Q: What surface does this 74-residue minibinder cover on its target, bacterial NADH-quinone oxidoreductase subunit E?

Target: MNNQSTSADTGLEEFTQEQIAQVEAVISRYVNKPGSLIPVLEHVQEILGYLPMPVQRLIAERLNLPPAQVYGVVTFYSFFTMVPRGRHTLRVCLGTACYVRGSQKLLDKLQERLGIEPGGCTPDRRFSLETVRCLGACGLAPVVMVDGDTHGQMKTSSLDSVLEHYP

Starting binder: PSDEDVRRAIQKVRDLLKEEENKEIVRLIRRFIRAVEEGDKAYLEIPEEAKELIEGEYVLQENFAELVYLAKNN

Backbone model:
């Protein structure tokens, strides 16, 4: 029924009209083909970056599949994600050495500063936040990694200056 | 999900297994189905490496993933 207002009142408003058109085109190539769900999910994730519930509902509706099947596939395979990926990934080590030296305070400050929980992504998609248990860099505790960069002996007072290097 | 939803998902997977030639896949999925039917929640977790054994036809993969979800949430 309504094809151009899907972004305004369906949870798809974060995506451009061009992105949604690409998604619809991908889906249309697979309608009525057995085993189409996995290829569709892969292509749609490539276009949109992740598979939030509104996108899953769209896919289920267009392919005439049970929503449980779509969600089941998305959660079965670790390749698929329901969380957007930031341009930079922050990893806070919570291994024993880092924990003893205050890594929880670093994590708490990052959650407060960024407004997200571990596993989340900032609204501007600048940062994803994760926790890790075993980085193998215990001599540098406490450690925060940004992408592939290791920042050892981190203090909460240094977080803003470190984050400035990652636009 | 209802008990009927789970039984229907089991039957779909069983039908697909009739054509599956990979004996390890068949054994793994049959073990999972047995655990569901017996109510043994300890066997409902599938290790990541075992998920890679379920390759080939997407139809089996998609239906098994649905069964896993329904069984865990029944």
């Amino acid at each position: 029924m309504n094809n151009q207002s899907t972004s305004a009142d369906t949870g798809l408003e974060e995506f451009t009209q061009e992105q949604i058109a690409q998604v619809e085109a991908v889906i249309s190539r697979y309608v009525n083909k057995p085993g189409s769900l996995i290829p569709v999910l892969e292509h749609v994730q490539e276009i949109l970056g992740y598979l939030p519930m509104p996108v899953q509902r769209l896919i289920a509706e267009r392919l005439n599949l049970p929503p449980a099947q779509v969600y089941g596939v998305v959660t079965f395979y670790s390749f698929f994600t329901m969380v957007p990926r930031g341009r930079h990934t922050l990893r806070v080590c919570l291994g024993t050495a880092c924990y003893v030296r205050g890594s929880q305070k670093l994590l708490d400050k990052l959650q407060e500063r960024l407004g997200i929980e571990p596993g989340g992504c900032t609204p501007d998609r600048r940062f994803s936040l994760e926790t890790v248990r075993c980085l193998g860099a215990c001599g540098l505790a406490p450690v925060v990694m940004v992408d592939g960069d290791t920042h050892g002996q981190m203090k909460t007072s240094s977080l803003d200056s470190v984050l400035e290097h990652y636009p | 999900p209802s008990d009927e939803d789970v039984r229907r998902a089991i039957q779909k997977v069983r039908d697909l297994l009739k054509e599956e030639e990979n004996k390890e896949i068949v054994r793994l999925i049959r073990r999972f189905i047995r655990a569901v039917e017996e109510g043994d929640k300890a066997y409902l977790e599938i290790p990541e490496e075992a998920k890679e054994l379920i390759e080939g036809e997407y139809v089996l993969q998609e239906n098994f993933a649905e069964l896993v979800y329904l069984a865990k949430n029944n």

A: A largely nonpolar patch of helices and loops, formed by target stretches P34 to P39 and P66 to S78. The binder lays its fourth helix across it, with K51 reaching in from the third. All structures and outcomes here are computed, and none is confirmed by experiment.

Q: In the first round, is Q61M a stronger binder than the start, or a weaker one?

A: A stronger one, by prediction, and it becomes the current lead. On the fourth helix, glutamine touches only target I38. Methionine also reaches target Y77 and gains a backbone hydrogen bond to it, while binder A65 meets Y77 too. A flexible, nonpolar chain probably suits these greasy neighbours.

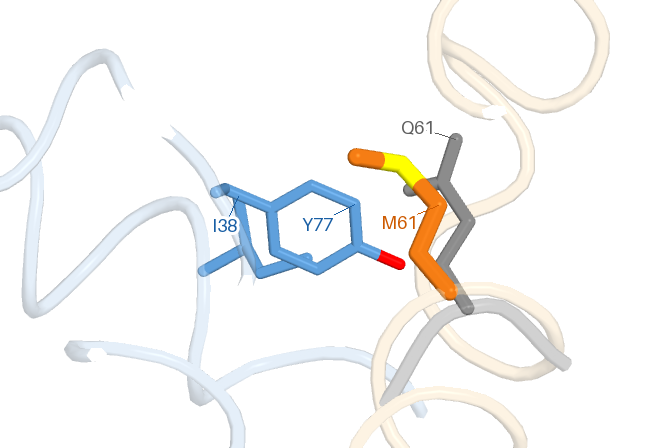
Q61M beside target I38 and Y77, with the old side chain gray, the new one orange and target residues blue. Only one of the repeated predictions is pictured each time, with dashes for its possible hydrogen bonds; only those that persist from model to model count as bonds in the text.

Q: Were the binder to carry Y58H, how would it fare?

A: Likely better than the current lead, so the mutation stays. Both rings, on the fourth helix, rest against target G35, I38 and P39. Histidine is smaller and more polar, but the unchanged contacts don't explain the gain.

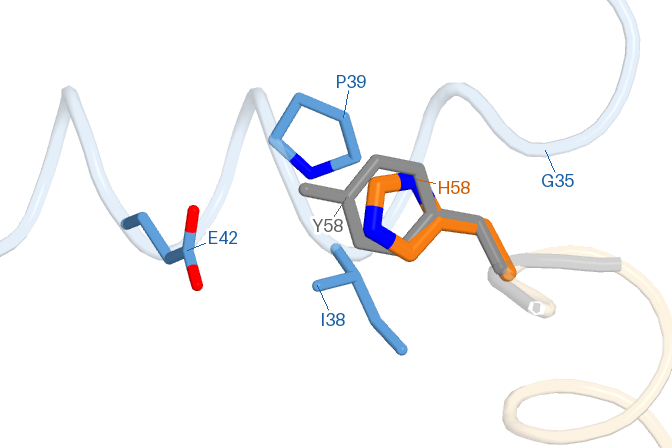
Y58H with target G35, I38, P39 and E42.

Q: With V68I, does the binder become less sticky?

A: No, it is predicted to be about equally sticky, and valine stays. Either side chain leans from the fourth helix onto target F76, and the extra carbon finds no new partner.

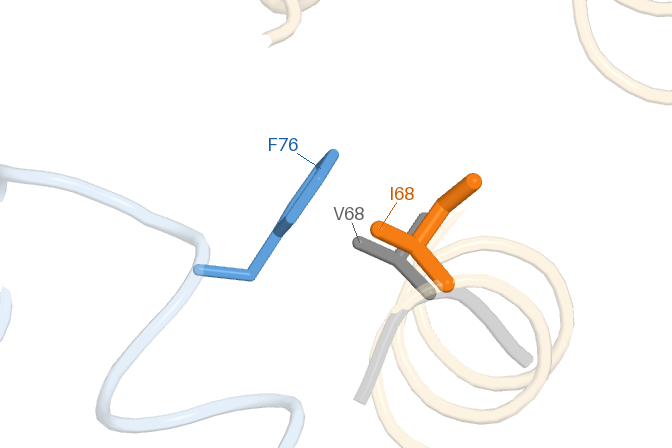
V68I beside target F76.

Q: Is E66Y worth making?

A: Probably, yes. A gain in binding is predicted, and it joins the current lead. Glutamate at this fourth-helix position meets only target Q69, whereas tyrosine spans target P66, A68 and Q69. Binder E62 also gains a backbone hydrogen bond to Q69. The broad ring seems to cover nonpolar surface that glutamate leaves open.

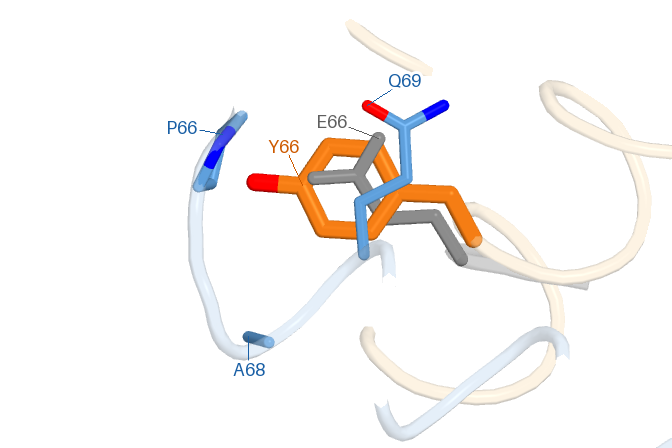
E66Y with target P66, A68 and Q69.

Q: How would you characterise the impact of A65V on the bound state?

A: It is greatly destabilised in the prediction, so alanine stays. From the middle of the fourth helix, alanine nestles against target V73, F76 and Y77. Valine trades Y77 for target G72. Binder M61 loses target I38 and its backbone bond to Y77, and binder F64 loses F76. The branched side chain probably wedges the surfaces apart.

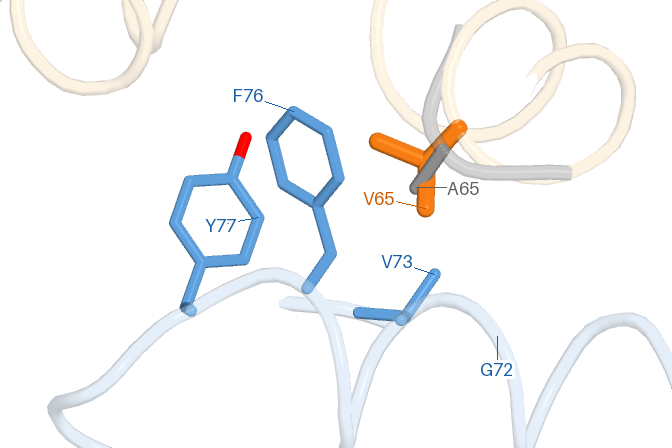
A65V among target G72, V73, F76 and Y77.

Q: Which better describes Y66S, stronger or weaker than the current lead?

A: Far weaker, as modelled, and it is dropped. Where tyrosine covers target P66, A68 and Q69, serine only grazes Q69. Binder E62 loses its backbone bond to Q69, and binder Y69 loses A68. Serine appears too short for this surface.

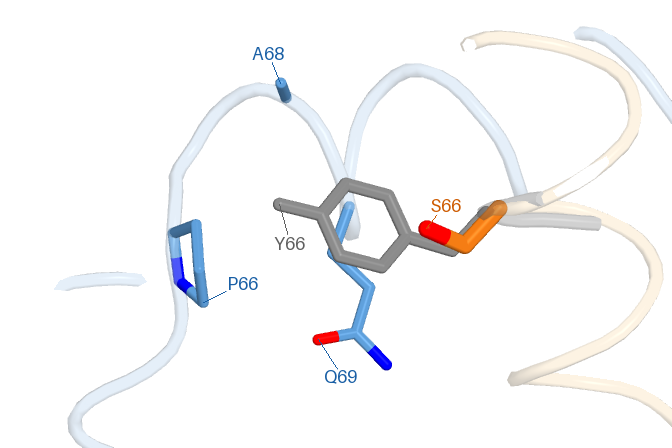
Y66S with target P66, A68 and Q69.

Q: How would the binder fare with F64Y?

A: Likely on par, so phenylalanine remains. Either ring on the fourth helix meets target F76, though binder I46, in a loop, loses touch with that residue. The added hydroxyl brings no evident benefit.

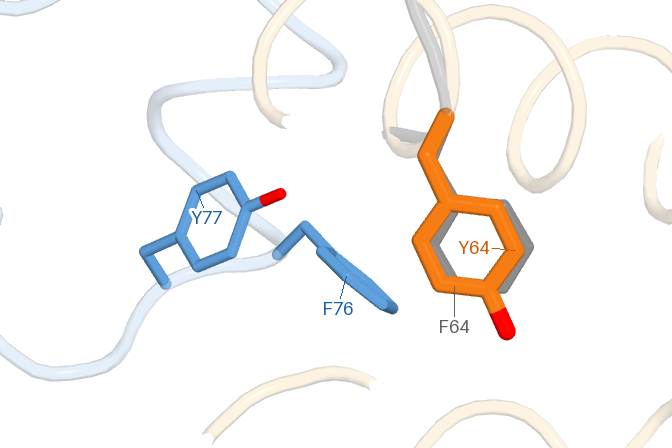
F64Y beside target F76 and Y77.

Q: Does E62W make the binder less sticky?

A: Yes, far less by prediction, and it is rejected. Glutamate on the fourth helix fits against target G35, L37 and I38, hydrogen bonding to the backbone of the latter two. Backbone amides near the start of a helix suit a carboxylate. Bulky tryptophan cannot accept such bonds, a plausible cause, but the variant has no reliable modelled placement to inspect.

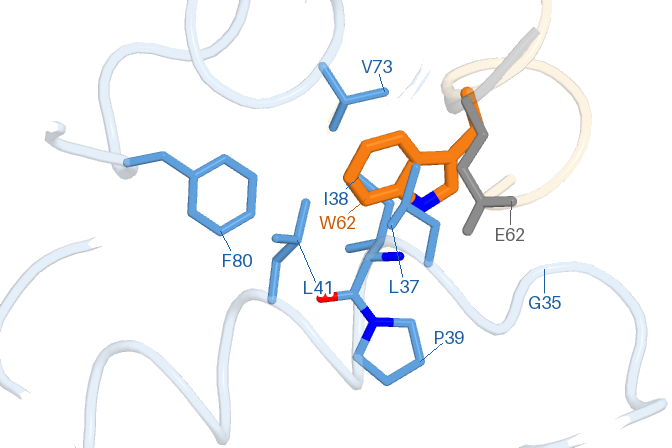
E62W laid onto the earlier design's pose, with target G35, L37, I38, P39, L41, V73 and F80.

Q: What about I54L? Worth it?

A: Not for binding; little change is expected, and isoleucine stays. It rests on target Y77 from the third helix, while leucine only brushes that ring. Binder E62 gains a bond to the backbone of target S36. These shifts may cancel, or both may be minor.

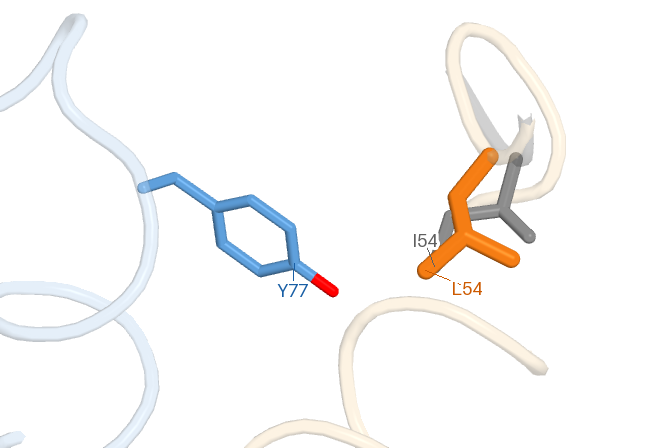
I54L beside target Y77.

Q: What does H58D do to the bound state?

A: It is predicted to destabilise it, so histidine is kept. Aspartate retains target G35 and P39 but loses I38. Binder E62 also loses its contact and hydrogen bond with I38, although binder V59 picks up G35. Tyrosine and histidine both reach I38, suggesting that a ring suits this spot better than a short, charged group.

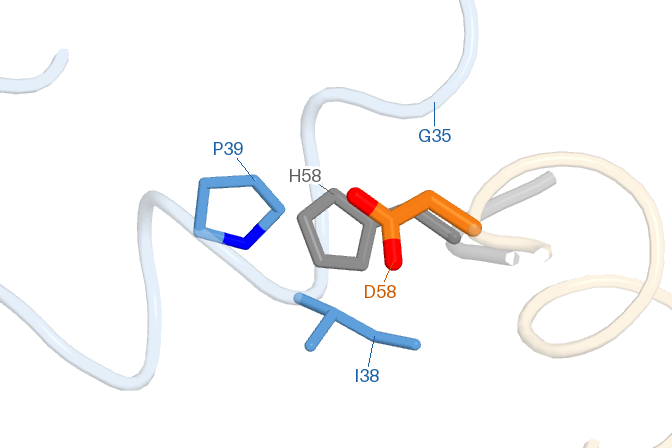
H58D with target G35, I38 and P39.

Q: Does the reversion M61Q give a stronger binder or a weaker one?

A: A weaker one, as computed, so methionine stays. Glutamine keeps target I38 but gives up the contact and backbone bond with target Y77. Binder A65 loses Y77 too, while binder E62 gains target V73. This mirrors the first round and supports the value of engaging Y77.

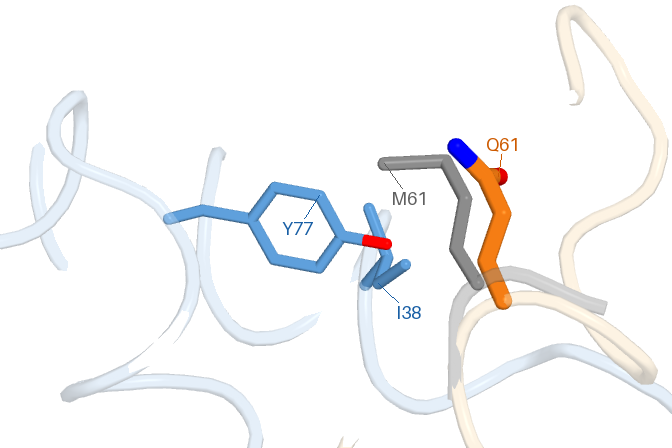
M61Q beside target I38 and Y77.

Q: Were the binder to carry A65W, how would it compare?

A: Likely far worse than the current lead, which stands. Alanine sits close against target V73, F76 and Y77, and with tryptophan the prediction settles on no trustworthy arrangement. Together with valine, this suggests there is room only for something small.

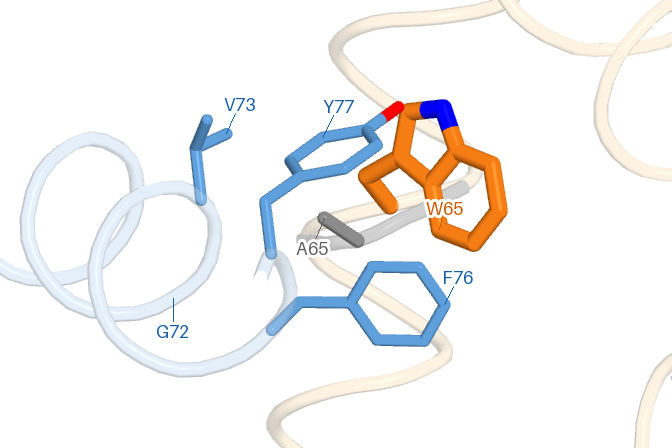
A65W among target G72, V73, F76 and Y77.

Q: Is the binder less sticky with M61F?

A: Yes, much less in the prediction, and it is set aside. Phenylalanine keeps methionine's partners, target I38 and Y77, and adds target F76, but the backbone bond to Y77 disappears. Glutamine also lacks that bond and costs less, so the rigid ring may fit poorly as well. Touching more residues need not help.

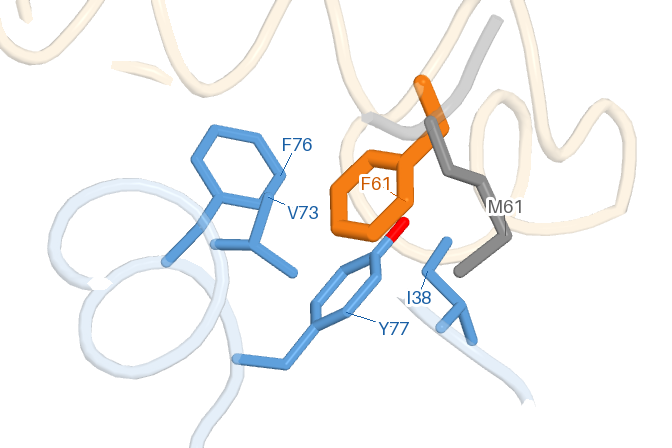
M61F with target I38, V73, F76 and Y77.

Q: Would Y69L be worthwhile?

A: Not for binding, which is expected to stay about level, so tyrosine remains. Leucine covers the same target A68, Y71 and G72 from late in the fourth helix, so a ring seems optional. Binder E62 loses its contact and bond with target I38 at no clear cost, which cautions against blaming that loss alone for H58D.

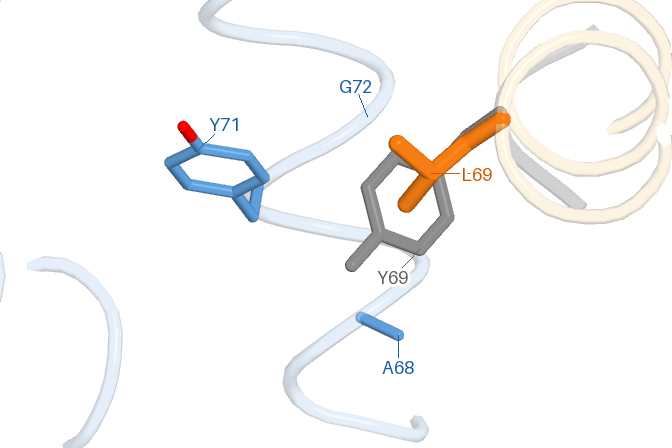
Y69L with target A68, Y71 and G72.

Q: How does E62D affect the bound state?

A: The modelled complex is strongly destabilised, and glutamate stays. Aspartate still touches target L37 and hydrogen bonds to target Q69, but loses G35, I38 and the bonds to the L37 and I38 backbone. Binder V59 gains target G35. Since the charge is unchanged, the shorter reach is the likely problem.

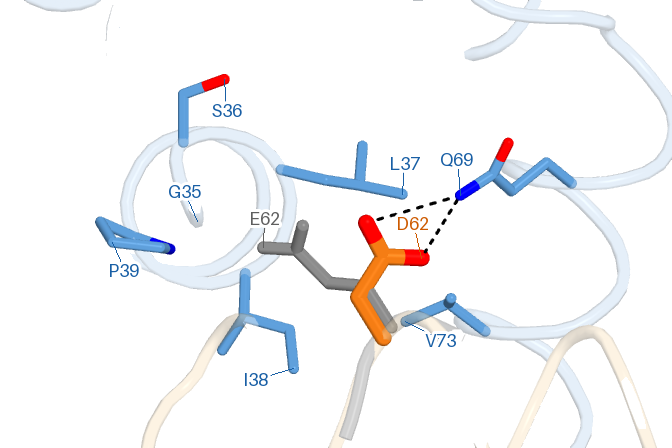
E62D with target G35, S36, L37, I38, P39, Q69 and V73.

Q: Is F64L stronger or weaker than the current lead?

A: Neither; it is predicted to bind about equivalently and is not adopted. Phenylalanine lies against target F76, whereas leucine only skims F76 and Y77, and binder E62 gains target V73. Close packing at binder position 64 seems dispensable.

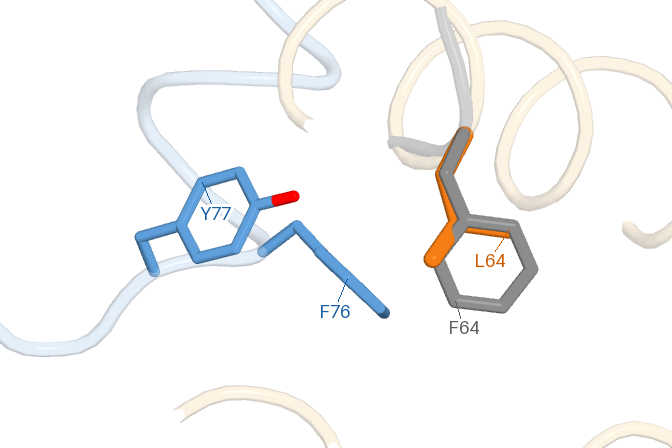
F64L beside target F76 and Y77.

Q: Which design is best overall?

A: The one carrying Y58H+Q61M+E66Y. It is predicted to bind far better than the start, with a confidently modelled interface.

Final binder: PSDEDVRRAIQKVRDLLKEEENKEIVRLIRRFIRAVEEGDKAYLEIPEEAKELIEGEHVLMENFAYLVYLAKNN

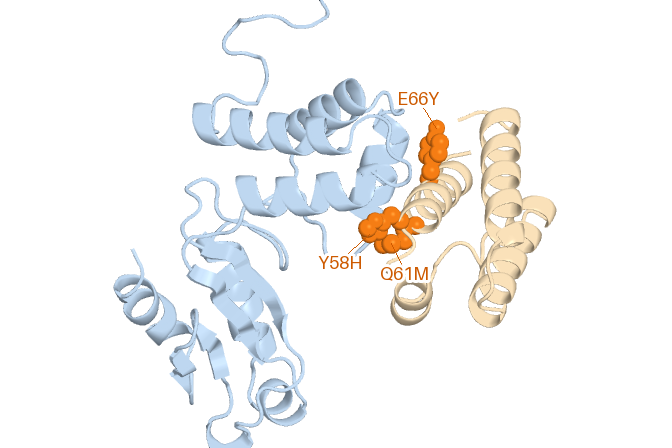
The whole final complex, with the target pale blue, the binder pale orange and the Y58H+Q61M+E66Y side chains as orange spheres.

Q: What does this target want from a binder?

A: The predictions favor a closely seated helix with binder positions 58, 61, 62, 65 and 66 carrying the interface. Position 62 does best with glutamate, long enough to reach the target backbone around L37, and position 65 with a small alanine against target V73, F76 and Y77. Flexible, nonpolar methionine at 61 bridges target I38 and Y77. Histidine is preferred at 58, over target G35, I38 and P39, and a broad tyrosine ring at 66, over target P66, A68 and Q69.

Binder positions 54, 64, 68 and 69 accept the hydrophobic or aromatic replacements tried, without predicted gain. Binder K51 bonds to the backbone of target F76, but no round tests its importance. The predictions argue against added bulk at binder position 65, a shorter or much bulkier residue at 62, phenylalanine or glutamine at 61, aspartate at 58 and a tiny side chain at 66.